The target is a UPF0033 domain-containing protein from Pseudomonadota. Its site spans helices and neighbouring loops, with a hydrophobic patch flanked by lysines and aspartates.

Target sequence: MADLTIDAKGTNCPIPILKAKKAITTLPKGAVLEILATDPGALPDFQAFCRSTGNTLLEHEETAGTYRFLIKHTSA

Starting nanobody (VHH): QLQLVESGGGLVQAGGSLRLSCTASGSIDIAGWFRQGPGKEREFVAVILLFSGRLYYVDSVKGRFTISRDNAKNTLYLQMNSLKSEDTAVYYCAATAAGKDAGLYWGKGTRVTVSS

Co-folded model of the target and the binder:
């Protein structure tokens, strides 16, 4: 279960990742952020974001053109 | 607190060029340029994801504007070529700080006016 959900469907990169970065800073460490996006470029961007910041990409899935990401706030 | 200082705005004739600069006071990981034209909402213009090197442009500026970075000076540039009257706006540098203090920070803006 996510602690916060950000709906970024209908926006193009880089907007989904900007919203996610803003949102994750409002969450305590260990909390889970859910992001919904429709731009397929969001997947590699979120993978790179989590790698570089130390946040954890718990899962991602695509259903009917909607990408869903679960990101745990594990950055230092 | 991350500070962003823009420069390079001005008045230019349609078809002309300008280069905007933005210097950051600290480490950044997503940075770029947004603009707000008269009576419009602020829109993204060009963004670089520094953690991957990936570049994004709004469609209306593709082929005309180029975002770049000088790592040694911690400075971003926006080269604006083939300027059109619809590019008239206040241009803002924006960035997120690297690390856990990752809010979105904005410069004060620099005005670009494109006359016909």

All structures and binding outcomes here are model predictions, with nothing measured experimentally. Numbering runs sequentially along each chain, without an antibody scheme, and residues belong to the binder unless labelled as the target's.

At the start, I30 and F51 cover hydrophobic surface around target I17, while F44, V47 and Y56 gather at target P14. D29 forms a salt bridge with target K21, and R54 with target D45.

L49K with A98I makes the modelled interaction much weaker. L49 rests against target D45, and A98 only grazes target K21. Lysine might seem a natural partner for aspartate, but the model cannot place this design reliably, and either swap could be responsible.

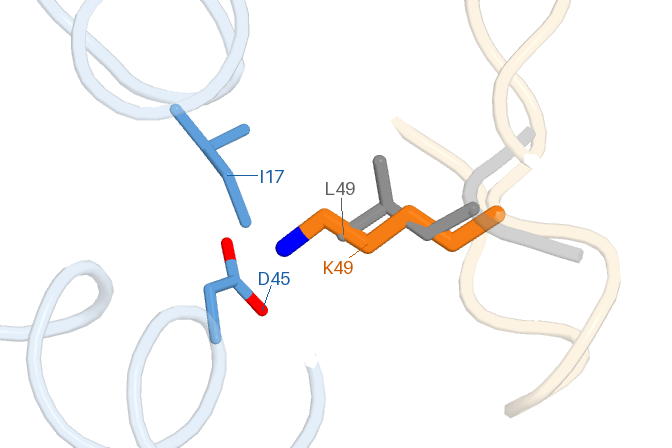
L49K laid onto the earlier pose near target I17 and D45, with the old side chain gray, the new one orange and target residues blue. Dashes in these pictures mark polar contacts in a single prediction; the text follows the consensus of the predictions, so the two can differ.

D29E plus I30E has a strongly negative predicted effect. D29 pairs with target K21 and I30 covers target I17 and L18, whereas the variant has no dependable pose. Putting a carboxylate against those aliphatic side chains is plausibly costly.

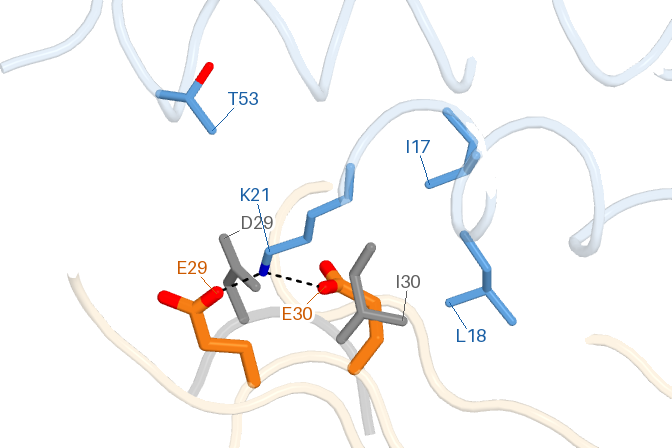
I30E and D29E beside target I17, L18, K21 and T53.

With K100Y and A102D, the nanobody is less likely to bind, by the model. K100 sits near the like charge of target K29, and A102 brushes target K21 and T25. Removing a repulsion sounds helpful, yet the placement becomes uncertain, leaving the loss unexplained.

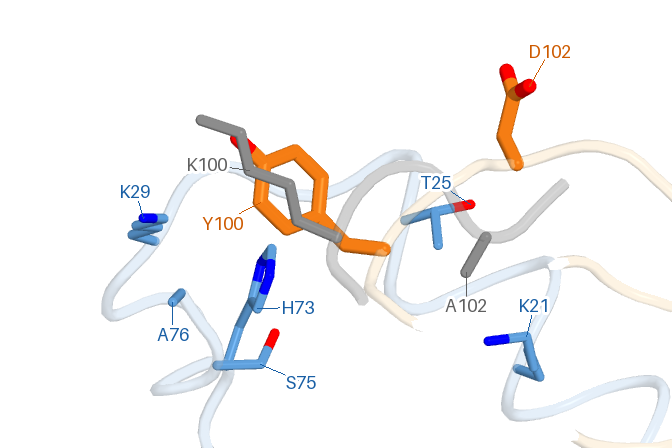
K100Y and A102D with target K21, T25, K29 and H73.

A97E with A102S strengthens the modelled interaction and becomes the running best. Position 97 loses its backbone hydrogen bond to target K21, and 102 remains peripheral. The gain may come from their neighbours: D101 now meets target T25 and hydrogen-bonds to target H73 and S75, while K100 escapes target K29.

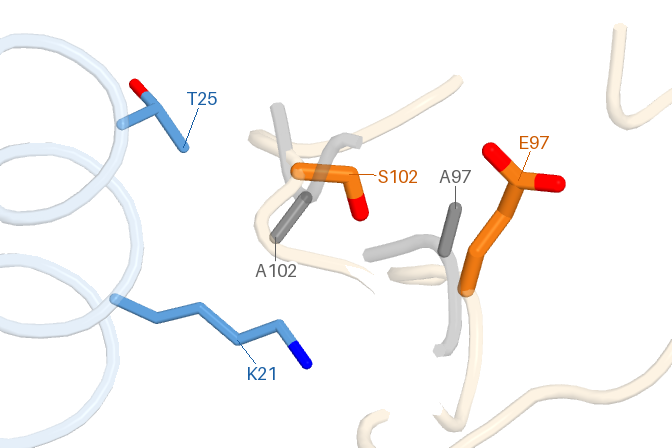
A102S and A97E near target K21 and T25.

The predicted effect of L49I and R54N is negative. Leucine's packing against target D45 gives way to glancing contacts from isoleucine, and the R54 salt bridge to that aspartate becomes a hydrogen bond from neutral asparagine. Both changes plausibly loosen this acidic edge.

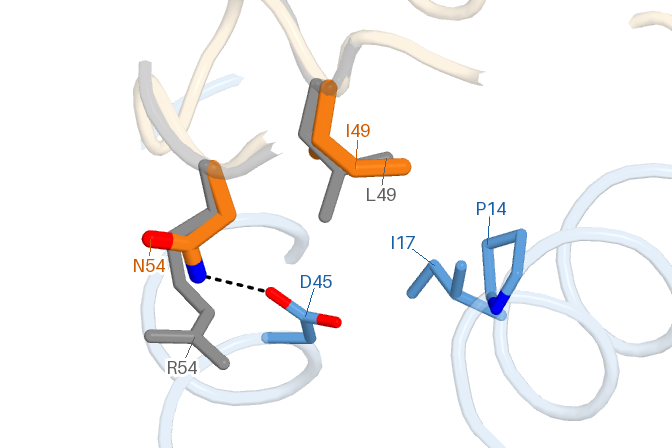
L49I and R54N with target P14, I17 and D45.

Swapping in S102D and L104I weakens the modelled interaction. Position 102 still skims target T25 but leaves target K21, and I104 loses leucine's light touch on target L18. Such faint contacts do not clearly explain the drop.

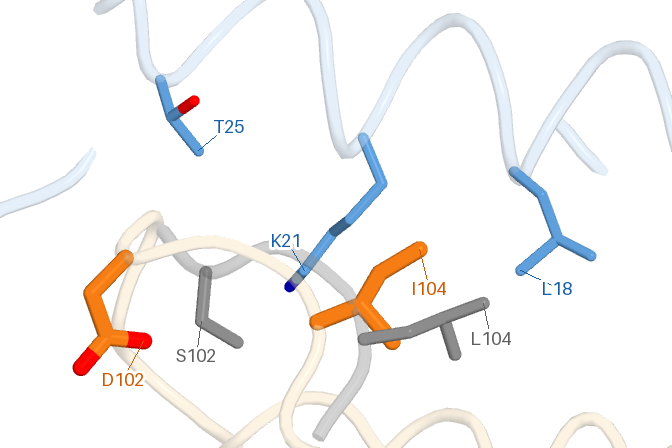
S102D and L104I near target L18, K21 and T25.

L55I, E97A and K100Y together leave predicted binding about the same, so the running best stands. Position 55 stays off the target, A97 recovers the backbone hydrogen bond to target K21, and Y100 grazes that lysine as K100 does. Tyrosine at 100 is thus tolerable in this combination.

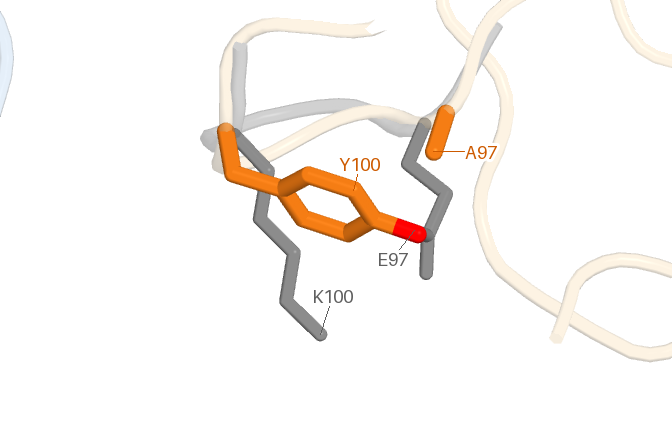
E97A and K100Y, with no target residue close enough to draw.

S52A with G103D is more likely to bind, by the model, and both swaps carry forward. Position 52 stays in light contact with target A48. Where glycine brushes target T25, D103 lies against target K22, plausibly a favourable neighbour for an acid. I30 also gains packing with target K21 and L104 with target L18, although D101 loses it with target T25.

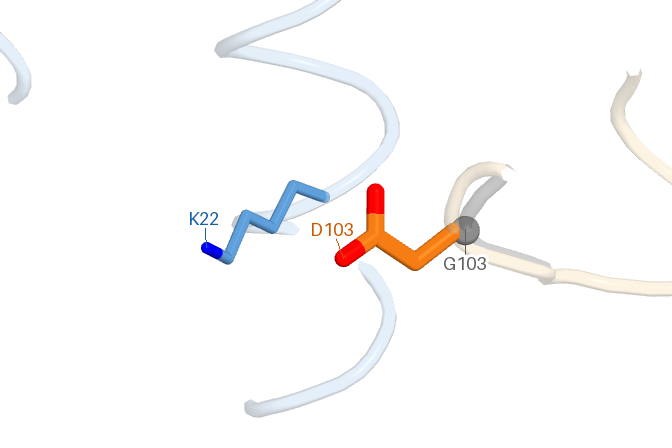
G103D beside target K22.

Combining I30L, F51L and S102R makes the modelled interaction far weaker. In the running best, I30 contacts target L18 and K21, and F51 nestles among target I17, A48, F49 and S52. No reliable pose remains. Leucine may underfill the ring's place, or R102 may repel target K21.

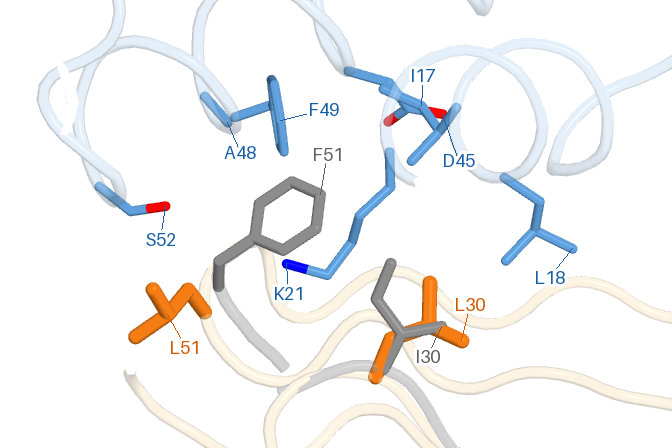
F51L and I30L laid onto the earlier pose, with target I17, L18, K21, A48, F49 and S52.

E97Q and D103N have a large negative predicted effect. E97 lies at the fringe of target K21 and D103 against target K22; with amides there, the model finds no convincing placement. Since the shapes hardly change, losing negative charge near these lysines is a reasonable suspect.

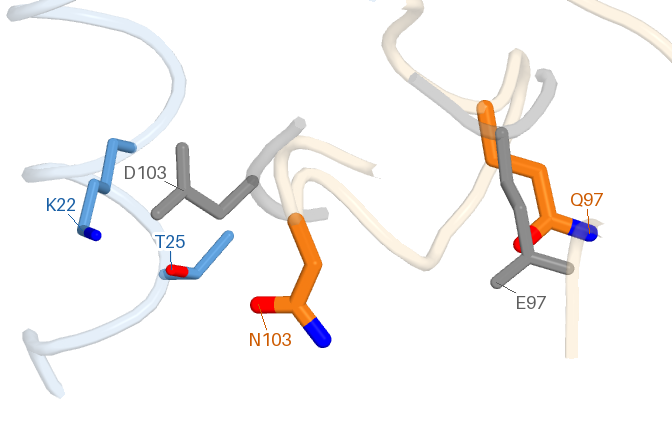
D103N and E97Q with target K22 and T25.

The design carrying E97R and K100Y is much less likely to bind, by the model. Both original residues lightly touch target K21, and the new pose is uncertain. Given the earlier tolerance of Y100, suspicion falls on arginine beside that lysine, though it is not tested alone.

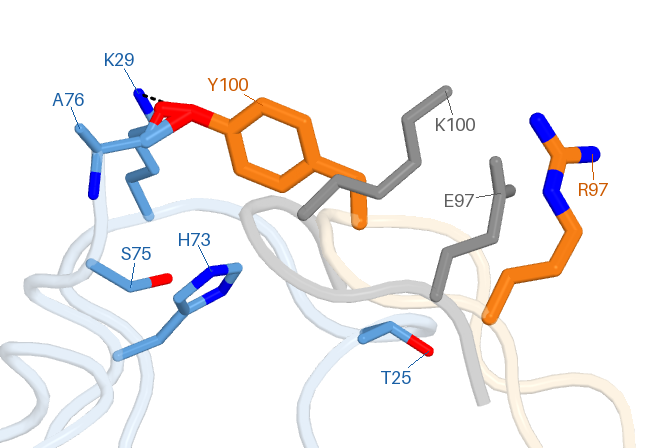
K100Y and E97R with target T25, K29, H73 and S75.

With I30M and T96E, the modelled interaction weakens sharply. I30 and T96 both press against target K21, with I30 also on target L18. Longer, more flexible side chains may fit poorly here, but there is no trustworthy pose to check.

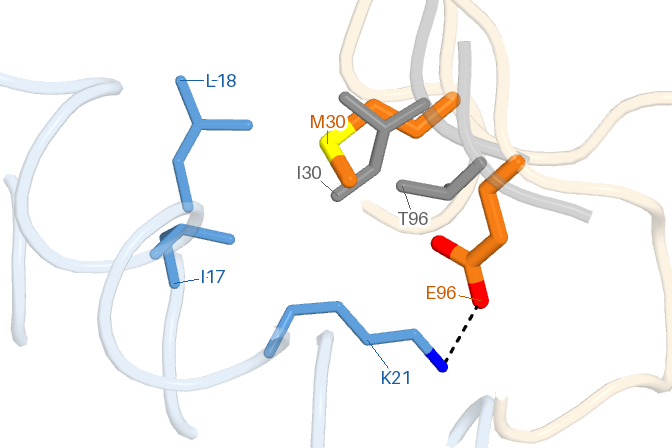
I30M and T96E near target I17, L18 and K21.

For D101Y with S102T, the predicted effect is strongly negative. Y101 keeps contact with target I24 and S75, adds target T25, and trades a hydrogen bond to target H73 for one to target N55. T102 stays peripheral, D103 gains a salt bridge to target K22, and I30 loses its packing against target K21. This mixed exchange does not explain so large a loss.

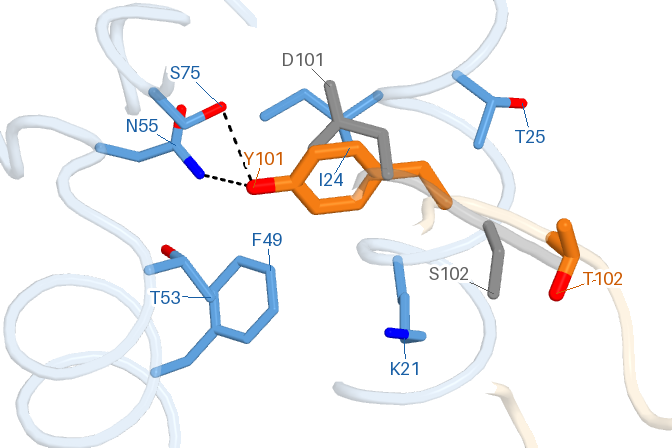
D101Y and S102T among target K21, I24, T25, N55 and S75.

I30L plus A98K has a positive predicted effect and becomes the running best. Leucine preserves isoleucine's packing against target L18 and K21, while position 98 has no consistent contact before or after. F34 replaces L104 against target L18, suggesting a subtle repacking that neither swap can claim alone.

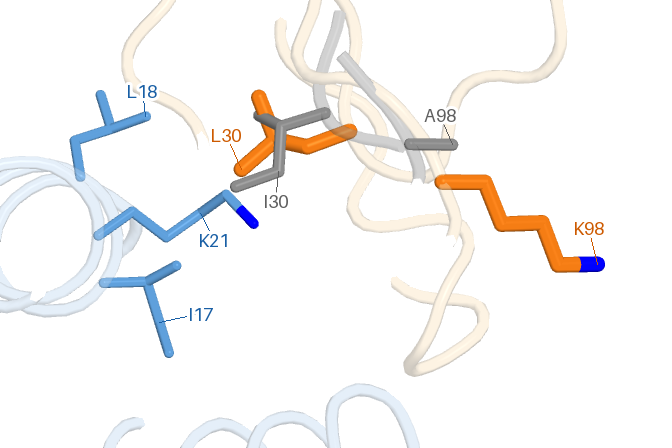
I30L and A98K with target I17, L18 and K21.

A52S and K100Y make binding much less likely, by the model. A52 only skims target D45 and A48, and K100 has no lasting contact, yet the variant cannot be placed with confidence. The contacts offer no explanation, and each new residue has been tolerated in another background.

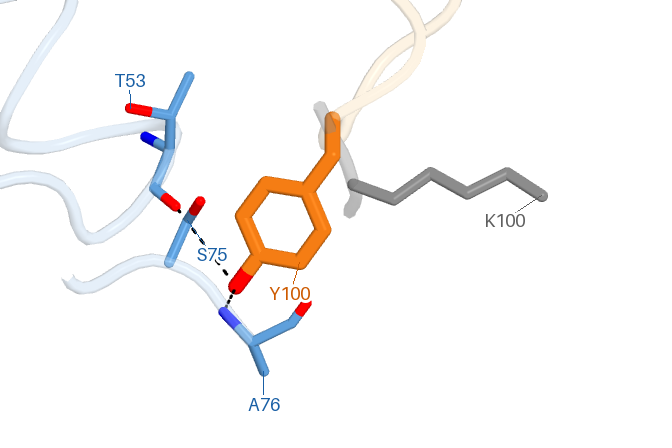
K100Y near target T53, S75 and A76.

The modelled interaction gets far weaker with Y56K and L104Y. Y56 lies across target C13, P14 and D45 and hydrogen-bonds to the aspartate, while L104 merely brushes target L18. The variant lacks a settled pose. Lysine may substitute poorly for the ring's nonpolar surface, even with an acid nearby.

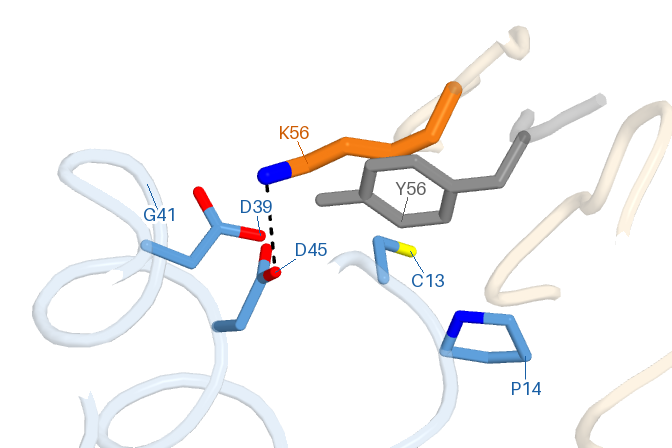
Y56K with target C13, P14, D39, G41 and D45.

Together, V47W, Y56K and S102H have a strongly negative predicted effect. V47 sits against target P14, where tryptophan may be too bulky, and S102 is marginal. Once more a design containing K56 has no reliable placement, which implicates that swap without isolating it.

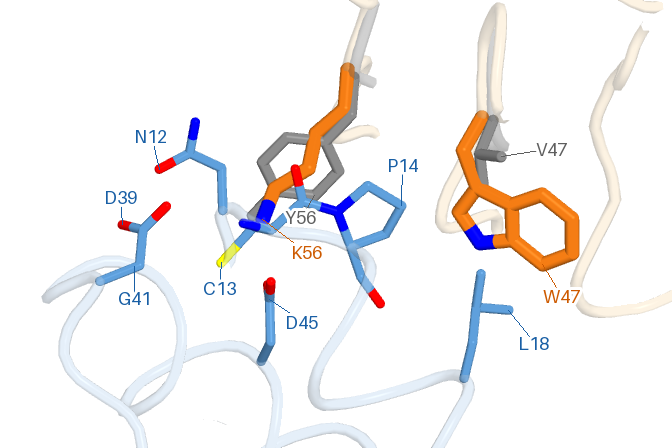
Y56K and V47W laid onto the earlier pose near target C13, P14, L18 and D45.

L30D with S102E is far less likely to bind, by the model. L30 covers target L18 and K21, and S102 grazes target K21 and T25; the acidic pair yields no credible pose. As with I30E, a charge on this hydrophobic patch probably costs more than the nearby lysine repays.

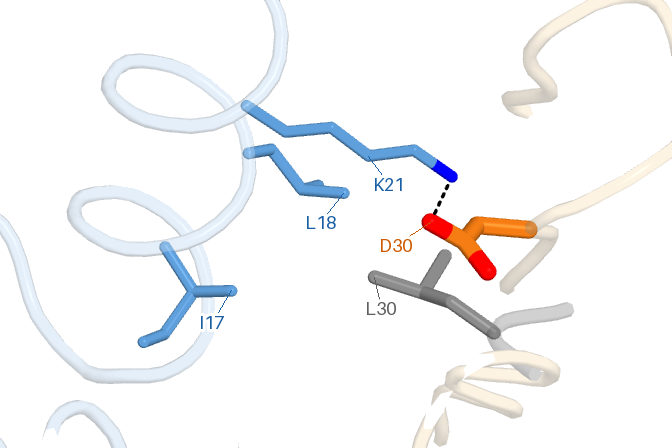
L30D beside target I17, L18 and K21.

L30I, Y56M and D103Y strengthen the modelled interaction, giving a new running best. The pose shifts: I30 covers target I17 and L18, M56 keeps only target C13, and Y103 leaves target K22 without finding a steady partner. F34 and F44 lose their packing, and L49 moves from target I17 onto target C13 and P14, with R54 also reaching target C13. This rearrangement may outweigh the lost contacts, but no single swap can take the credit.

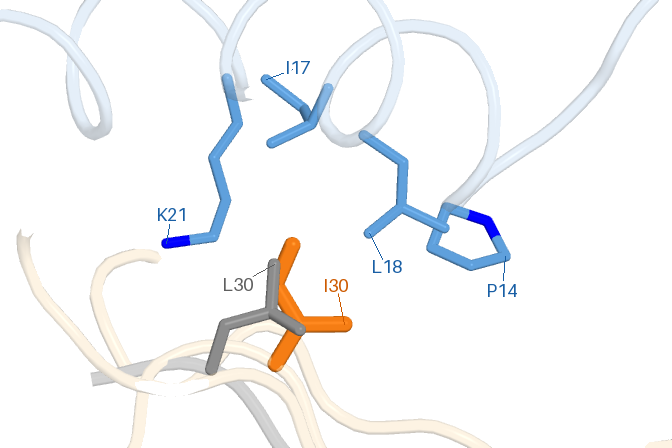
L30I with target P14, I17, L18 and K21.

That design is the overall best and, by the model, far more likely to bind than the start. It carries S52A, Y56M, A97E, A98K, A102S and G103Y.

Final sequence: QLQLVESGGGLVQAGGSLRLSCTASGSIDIAGWFRQGPGKEREFVAVILLFAGRLMYVDSVKGRFTISRDNAKNTLYLQMNSLKSEDTAVYYCAATEKGKDSYLYWGKGTRVTVSS

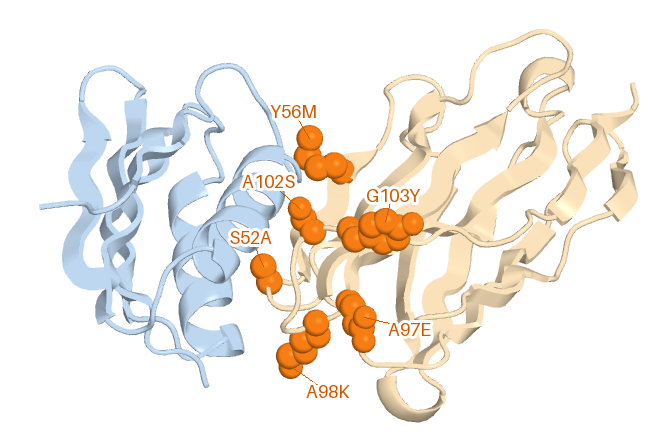
The final complex, with the target pale blue, the binder pale orange and side chains that differ from the start as orange spheres.

The predictions favour a hydrophobic centre: isoleucine or leucine at 30 against target L18, phenylalanine at 51 among target I17, A48, F49 and S52, and V47 and L49 at target P14. Position 56 accommodates tyrosine or methionine against target C13.

Around that centre they favour complementary polar contacts. R54 bridges target D39 and D45, while target K21 pairs with D29, rests against T96 and makes backbone hydrogen bonds with positions 97, 100 and 101. An acid at 103 appears to suit target K22 in one pose but is dispensable in the shifted one.

Designs are predicted to fare worse with acids at 30 or 102, lysine at 49 or 56, arginine near target K21, a bulky residue at 47, or replacements for F51, R54, T96 or D101. Because every swap comes with others, these are inferences from combinations, and extra contacts alone are no guarantee of better predicted binding.